Shaping an antibody against a cyanovirin-N domain protein

The target is a cyanovirin-N domain-containing protein from Rhizoctonia solani: MPDLRSFDTCQNMRIKQYNWLVATTTTHSGQEAESEIDLNEFIGMGGVKAYWGGRNLSLFSTHLRMDGTVLQFTMVKMSGPKYDPIIEYEDGSINLKEHIWVDHEGKLVYVS

The starting antibody Fv, with its heavy chain (HC) and light chain (LC) each numbered sequentially: VH: QVQLVQSGAEVKKPGASVKVSCKASGYTFSYYIYSWVRQAPGQGLEWMGVINPRGITKYAQKLQGRVTMTTDTSTSTAYMELRSLRSDDTAVYYCARVYDYALDVWGQGTTVTVSS VL: DIQMTQSPSSLSASVGDRVTITCRASEDIIFHLSWYQQKPGKAPKLLIYATDELETGVPSRFSGSGSGTDFTLTISSLQPEDFATYYCQQFFGYLTFGQGTKLEIK

Predicted structure:
Amino acid sequence: MPDLRSFDTCQNMRIKQYNWLVATTTTHSGQEAESEIDLNEFIGMGGVKAYWGGRNLSLFSTHLRMDGTVLQFTMVKMSGPKYDPIIEYEDGSINLKEHIWVDHEGKLVYVS
Amino acid sequence: QVQLVQSGAEVKKPGASVKVSCKASGYTFSYYIYSWVRQAPGQGLEWMGVINPRGITKYAQKLQGRVTMTTDTSTSTAYMELRSLRSDDTAVYYCARVYDYALDVWGQGTTVTVSS
Amino acid sequence: DIQMTQSPSSLSASVGDRVTITCRASEDIIFHLSWYQQKPGKAPKLLIYATDELETGVPSRFSGSGSGTDFTLTISSLQPEDFATYYCQQFFGYLTFGQGTKLEIK
């Protein structure tokens, strides 16, 4: 079985370059490391809600930011006439500790 | 009228670059994602990449490093630049607006011919 | 990334026939599947989005269905103007098109 630690053991969680989660992690020996993971590979947008196992979250949302282990973002929703739509902005969140872990070597990993 | 109008045909030599423009009218440009798609003679559609309103891009892996997509909100124009052209880049280049994961409005296409 | 396999690659059919074109994704794309029609020398035209939603101005003889990995475009009664090449497209991962299906009216 993999020796995975909870994402909430990390520090300095932040978003780099729109879609990269960056955090200070620790290795199994307690050594600090910096690790990055591309959120666009496993979080998507469906309707007004983010979901795990999708793709391209940052393409369909804005203002990706971390609050502890929770990813927060703003979605653009279009409704009404296709060629003159009503534009709405909604905030959303997804708790990254649900599927993001730290491996033996201090790397961020996605577990479905 | 909602439309995308592209720049005119280009003839280029191998090693050169081409930059195709795509001007939107009839709607608010900055709310949409724009995709570029090309089609070599007698071939199917090949996706090149997308750019969103904040300038975030995602490129097809085979073109990574050779393509740059940009937008200019003040002129409602999307741009695609392809560098280090080769003869197999000869194609019609389309821009398209992305709506609900689909390409609902297409430009008329720009023929780019790369020949020595 | 996600491969889209379209079949058949070509077919001939008569006016009035029911025509079915299939598209298979290499992984589950849920419902993010679109269909396009392209006539020679023209840009593609969106027919169906979100698997089964008909684009504005598209005749009701066109319909889409499917889910997960297997999707179908159906033309219920083929018309002469339906001679074209048809493409499926997904945007769940990288955006990819099927290889196309050339429909000839015979």

All structures and binding changes described here are computational predictions, not laboratory observations.

Problem: What happens with aspartate in place of HC Tyr31, in CDR-H1, and glycine in place of HC Tyr101, in CDR-H3?

Solution: The pair is predicted to destabilize the complex severely, so the starting design remains the baseline, the version each new step builds on. HC Tyr31 rests against target Ile87, while HC Tyr101 lies against target Met45 and Phe60 and hydrogen-bonds to the Met45 backbone. Neither new residue can be placed reliably. Lost aromatic surface is a likely cause, though the blame cannot be divided between the replacements.

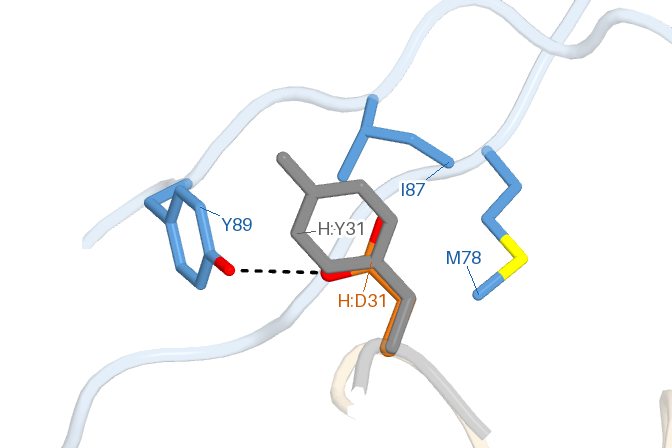
Aspartate (orange) in place of HC Tyr31 (gray), with target Met78, Ile87 and Tyr89 in blue. Here and below, any dashes link polar atoms that lie close in one sampled model; the description keeps to bonds found in a majority of the models.

Problem: How does the design fare with phenylalanine in place of HC Tyr31 and tyrosine in place of LC Phe92, in CDR-L3?

Solution: Predicted binding is essentially unchanged, and neither replacement is kept. HC Phe31 still meets target Ile87 and also reaches Met78. LC Phe92 covers target Tyr51, Gly53, Gly54 and Arg55; tyrosine gives up Tyr51 and hydrogen-bonds to the Gly53 backbone. Gains and losses may cancel.

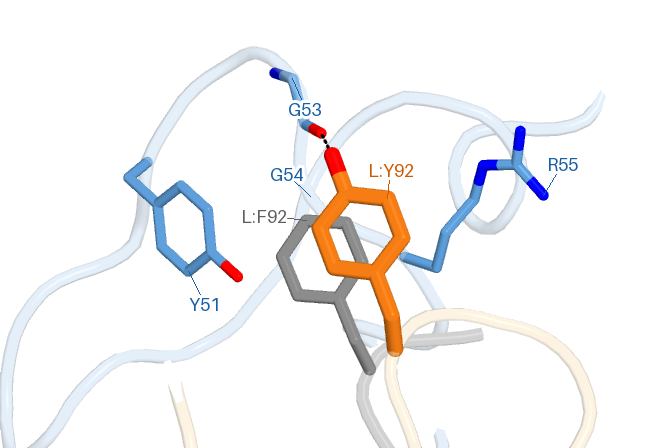
Tyrosine in place of LC Phe92, with target Tyr51, Gly53, Gly54 and Arg55.

Problem: What does histidine do in place of HC Asp104, in CDR-H3?

Solution: It is predicted to be tolerated without benefit, so the baseline stands. Aspartate forms a salt bridge with target Lys82, which histidine only grazes. Elsewhere, HC Tyr31 picks up target Tyr89 and LC Ile30 loses target Tyr51. The bridge appears dispensable, perhaps because LC Glu55 also pairs with that lysine.

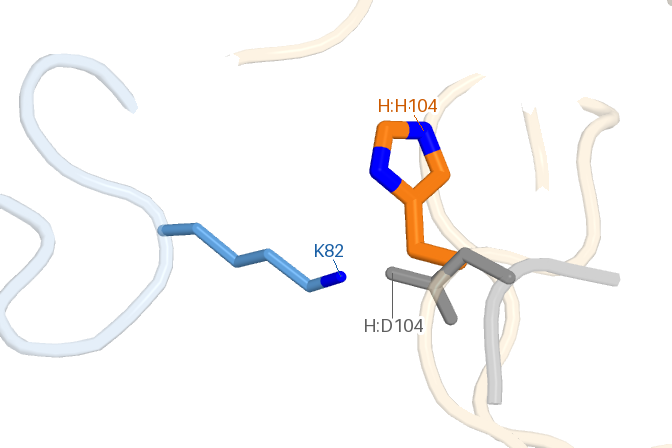
Histidine in place of HC Asp104, beside target Lys82.

Problem: What follows from phenylalanine in place of HC Ile33, in CDR-H1?

Solution: This step is predicted to diminish binding sharply and is discarded. Isoleucine nestles against Leu59 and Phe60 on a target helix, whereas phenylalanine has no dependable modelled position. Both are hydrophobic, so the trouble is probably the size and shape of the ring.

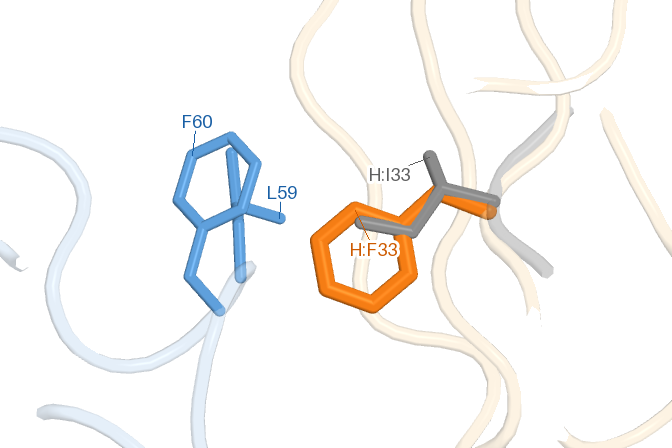
Phenylalanine in place of HC Ile33, with target Leu59 and Phe60.

Problem: What about glycine in place of LC Phe91, in CDR-L3?

Solution: The replacement is predicted to be damaging, and phenylalanine stays. Its ring presses on the same target pair, Leu59 and Phe60. The structure with glycine is uncertain, but removing the side chain plausibly uncovers part of this hydrophobic patch and loosens the loop.

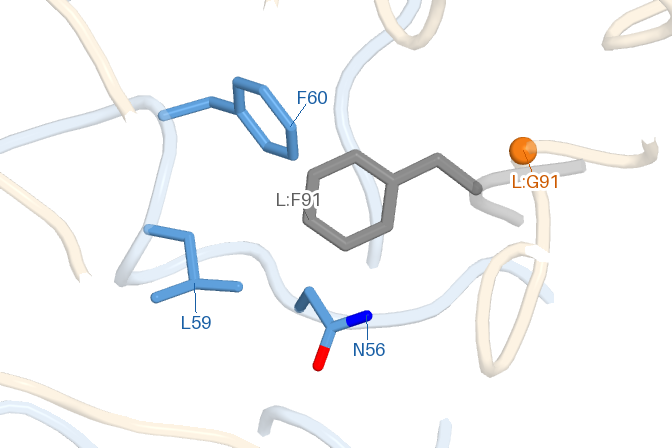
Glycine in place of LC Phe91, with target Asn56, Leu59 and Phe60.

Problem: How does the complex respond to lysine in place of HC Tyr32, in CDR-H1?

Solution: Its predicted stability holds level, and the baseline is retained. Tyrosine touches target Met78, while lysine leans on Pro85. New contacts between HC Ile56 and target Ser58, and between LC Phe31 and target Gly46, may help offset the missing ring.

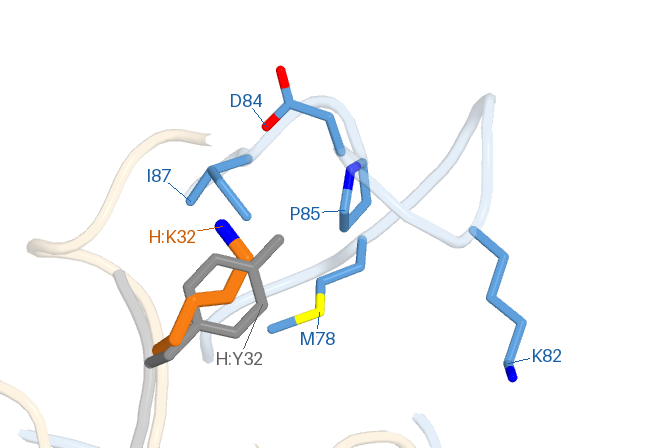
Lysine in place of HC Tyr32, with target Met78, Lys82, Asp84, Pro85 and Ile87.

Problem: What is the effect of glycine in place of HC Ile33?

Solution: Glycine is predicted to be highly damaging and is dropped. It has no side chain to offer target Leu59 and Phe60, and its placement is unresolved. With both a larger and a smaller residue faring badly, this position seems to need a close fit.

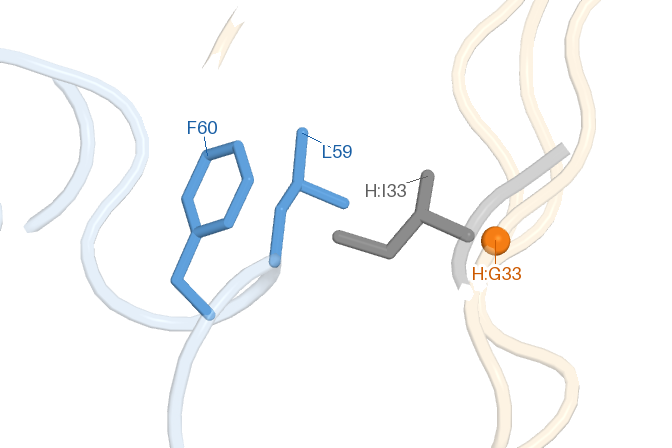
Glycine in place of HC Ile33, with target Leu59 and Phe60.

Problem: What comes of leucine in place of HC Tyr31 together with histidine in place of LC Ile30, in CDR-L1?

Solution: The combination is predicted to be neutral and is not carried forward. Leucine keeps the contact with target Ile87 and adds Met78, while histidine takes over isoleucine's contact with target Tyr51. HC Tyr101 and LC Phe31 also reach target Gly46, and LC His32 hydrogen-bonds to the target Met45 backbone. The contacts do not explain why these additions bring no gain.

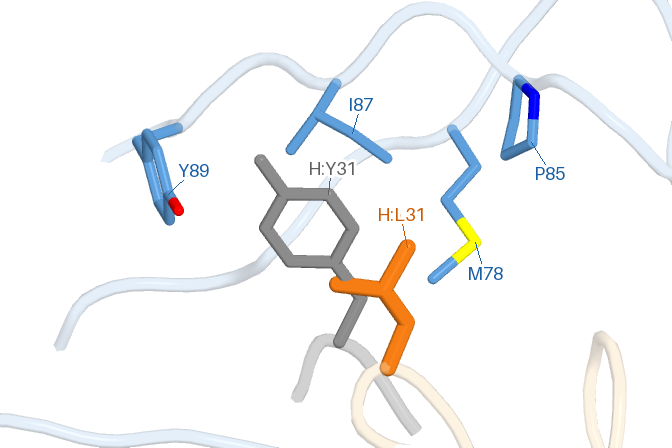
Leucine in place of HC Tyr31, with target Met78, Pro85, Ile87 and Tyr89.

Problem: How does phenylalanine perform in place of LC His32, in CDR-L1?

Solution: It is predicted neither to boost nor to diminish binding, so histidine remains. Histidine only brushes target Met45 and Tyr51; phenylalanine settles against both and against Gly46, which HC Tyr101 now touches too. Closer packing here seems to be worth little.

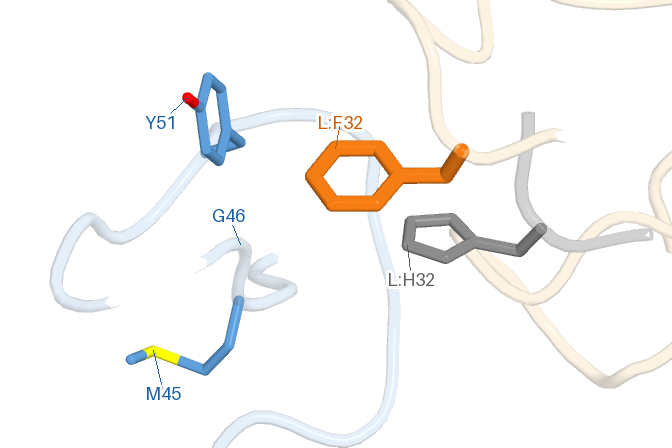
Phenylalanine in place of LC His32, with target Met45, Gly46 and Tyr51.

Problem: What happens with arginine in place of HC Lys58, in CDR-H2?

Solution: Arginine is predicted to stabilize the complex and enters the baseline. Lysine touches and hydrogen-bonds to target Asn56. Arginine keeps that bond, lies against target Asn40, hydrogen-bonds to its backbone and forms a salt bridge with target Glu41. Its longer reach and broad guanidinium group probably let it engage polar partners that lysine misses.

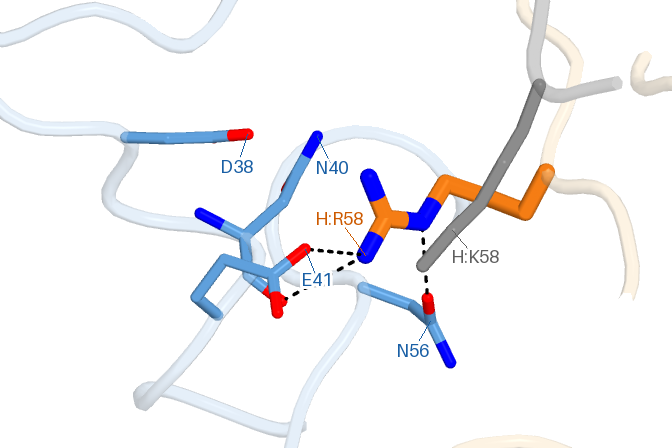
Arginine in place of HC Lys58, with target Asp38, Asn40, Glu41 and Asn56.

Problem: What about phenylalanine in place of HC Gly26, in CDR-H1, plus tyrosine in place of LC Phe31, in CDR-L1?

Solution: Together they are predicted to be tolerated but no better, leaving the baseline as it is. HC position 26 only skims target Tyr83 with either residue. LC Phe31 has no consistent partner, whereas tyrosine meets target Gly46 and hydrogen-bonds to the Gly47 backbone. That bond may merely replace one to water.

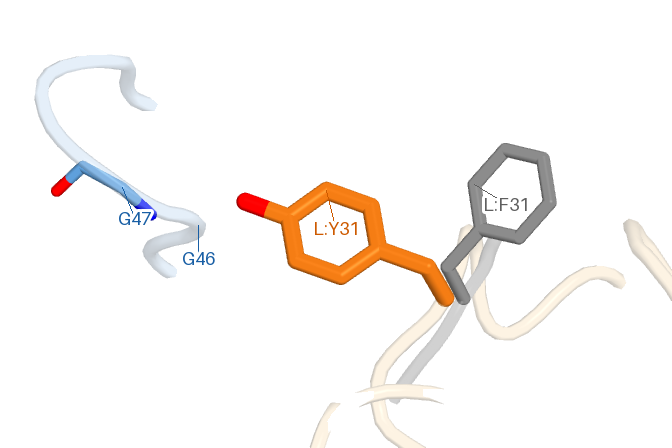
Tyrosine in place of LC Phe31, with target Gly46 and Gly47.

Problem: What does tyrosine in place of LC Phe92 do by itself on the current baseline?

Solution: It is predicted to destabilize the complex strongly and is rejected. Tyrosine gains a hydrogen bond to the target Gly53 backbone but loses phenylalanine's contact with target Tyr51 and its backbone bond to Arg55. Although LC Phe31 picks up target Tyr51, LC His32 parts from target Gly46, LC Phe91 from target Leu59, and LC Tyr94 from target Glu41.

Accommodating the hydroxyl may shift these neighbors. The same replacement looks neutral alongside HC Phe31 in the starting design, so its cost appears to depend on context.

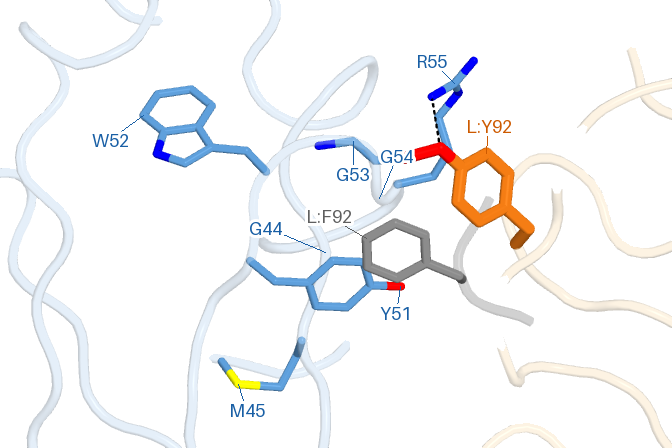
Tyrosine in place of LC Phe92, with target residues including Tyr51, Gly53, Gly54 and Arg55.

Problem: How does tryptophan fare in place of HC Tyr31?

Solution: Predicted binding stays about the same, and tyrosine is kept. Either ring rests on target Pro85 and Ile87. LC Phe31 gains target Gly46, while HC Tyr32 loses a hydrogen bond to the target Lys82 backbone. Given the steps with phenylalanine and leucine, HC position 31 seems to accept various bulky hydrophobic residues.

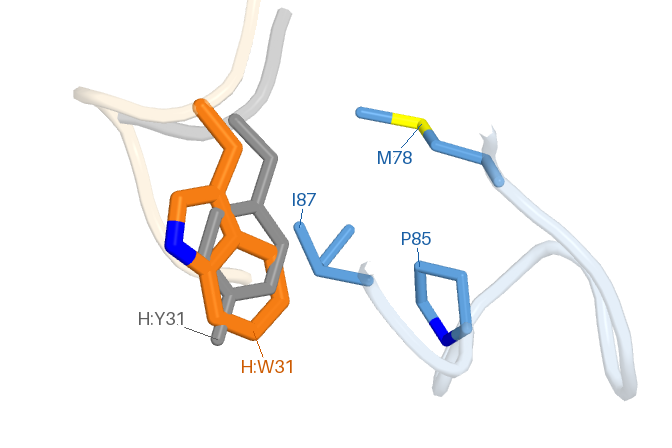
Tryptophan in place of HC Tyr31, with target Met78, Pro85 and Ile87.

Problem: What follows from leucine in place of HC Asp104 combined with tyrosine in place of LC Phe31?

Solution: This step is predicted to boost binding, and both replacements join the baseline. Leucine trades the salt bridge to target Lys82 for packing against Lys82 and Tyr83. LC Tyr31 again meets target Gly46 and bonds to the Gly47 backbone. Hydrogen bonds also appear from HC Arg54 to target Thr62 and from HC Arg97 to the target Tyr83 backbone, while HC Tyr32 exchanges its bond to target Lys82 for contact with Pro85.

A lysine's hydrocarbon stem and a tyrosine ring could well suit leucine. Neither replacement is tried alone, however, so the credit belongs to the pair.

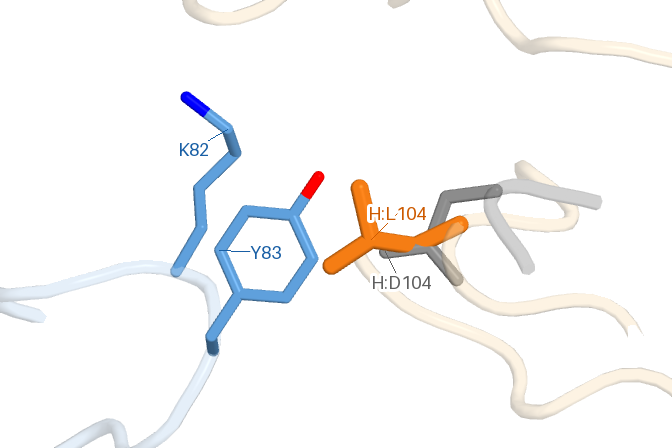
Leucine in place of HC Asp104, with target Lys82 and Tyr83.

Problem: What is the effect of aspartate in place of LC Tyr94, in CDR-L3?

Solution: Aspartate is predicted to be advantageous and is adopted. Tyrosine hydrogen-bonds to target Glu41 and leans on Arg55; aspartate forms a salt bridge with that arginine and hydrogen-bonds to target Asn56. Meanwhile, HC Arg58 and LC Gly93 lose their bonds to target Asn56, and HC Ile56 leaves target Ser58. HC Arg58 also now sits close to target Arg55, so the new negative charge may help by easing their repulsion.

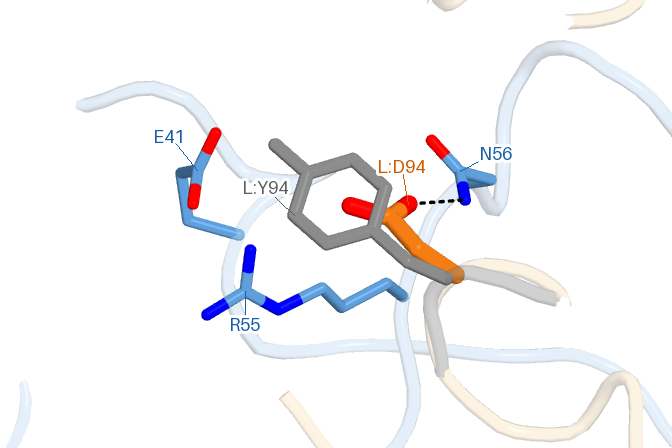
Aspartate in place of LC Tyr94, with target Glu41, Arg55 and Asn56.

Problem: How does the complex respond to tyrosine in place of LC Gly93, in CDR-L3?

Solution: A large destabilization is predicted, so glycine stays. Glycine hardly reaches target Arg55 and Asn56, whereas tyrosine lies on Gly54 and Arg55, bonds to the Gly53 backbone and uses its own backbone to bond to Asn56. But HC Tyr99 loses target Met78, and HC Tyr101 loses its packing against target Met45 and Gly46, despite gaining a bond to the Met45 backbone. The added bulk may pry CDR-H3 out of position.

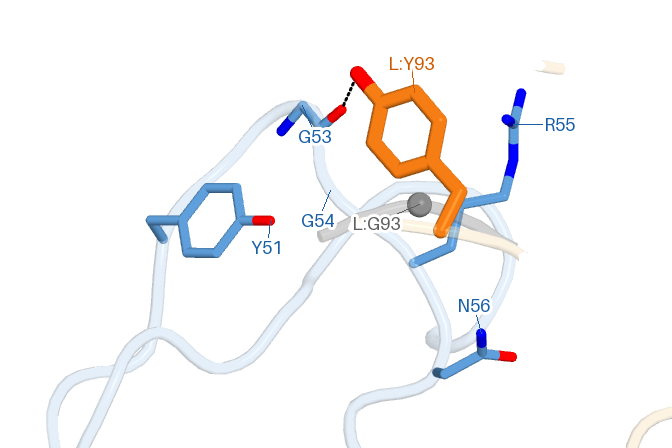
Tyrosine in place of LC Gly93, with target Tyr51, Gly53, Gly54, Arg55 and Asn56.

Problem: What comes of phenylalanine in place of both HC Asn52, in CDR-H2, and HC Tyr99, in CDR-H3?

Solution: The pair is predicted to diminish binding greatly and is set aside. HC Asn52 touches target Leu59 and hydrogen-bonds to the backbone of Ser58 and Leu59, while HC Tyr99 lies against target Met78 and Lys82. Neither new ring can be located with confidence. Phenylalanine cannot make asparagine's side-chain hydrogen bonds, a plausible cause, but the two effects are not separated.

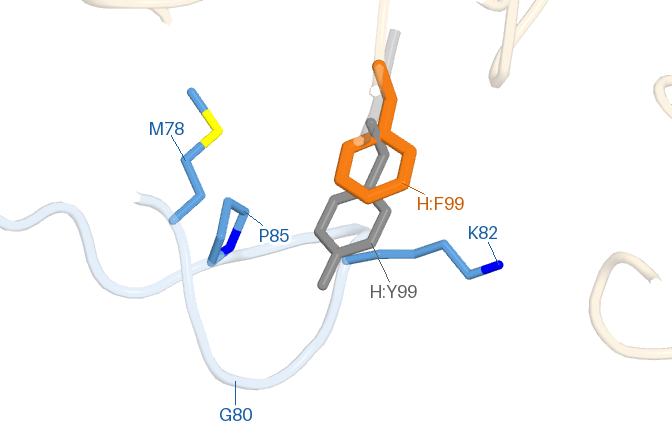
Phenylalanine in place of HC Tyr99, with target Met78, Gly80, Lys82 and Pro85.

The best design carries HC Arg58, HC Leu104, LC Tyr31 and LC Asp94, and is predicted to bind far better than the starting antibody. Its interface is modelled with confidence, although LC Tyr31 no longer appears among the contacting residues.

Its sequence is: VH: QVQLVQSGAEVKKPGASVKVSCKASGYTFSYYIYSWVRQAPGQGLEWMGVINPRGITRYAQKLQGRVTMTTDTSTSTAYMELRSLRSDDTAVYYCARVYDYALLVWGQGTTVTVSS VL: DIQMTQSPSSLSASVGDRVTITCRASEDIIYHLSWYQQKPGKAPKLLIYATDELETGVPSRFSGSGSGTDFTLTISSLQPEDFATYYCQQFFGDLTFGQGTKLEIK

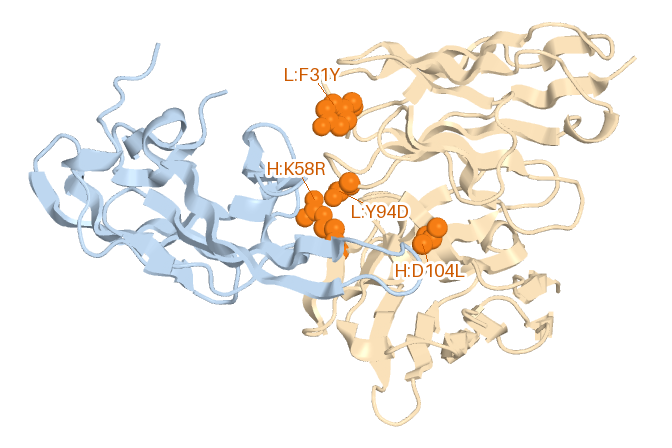
The final complex, with the target in pale blue, the antibody in pale orange and the side chains that differ from the start as orange spheres.

The predictions favor a binder that closely covers target Leu59 and Phe60, using isoleucine at HC position 33 and phenylalanine at LC position 91. They also support keeping HC Asn52 against that helix's backbone and the rings of HC Tyr99 and Tyr101 on target Met78 and Met45, though this evidence comes from paired replacements.

Around that core, they favor complementary charges: HC Arg58 for target Glu41 and LC Asp94 for target Arg55. Near target Lys82 and Tyr83, where LC Glu55 already supplies a salt bridge, nonpolar HC Leu104 is favored in combination with LC Tyr31. HC positions 31 and 32 and LC positions 30 and 32 allow some variety, with little predicted reward.

The predictions argue against a ring or glycine at HC position 33, stripping aromatic side chains from the core, and adding bulk at LC Gly93. Phenylalanine is also safer than tyrosine at LC position 92, where a new hydrogen bond can come at the expense of neighboring contacts.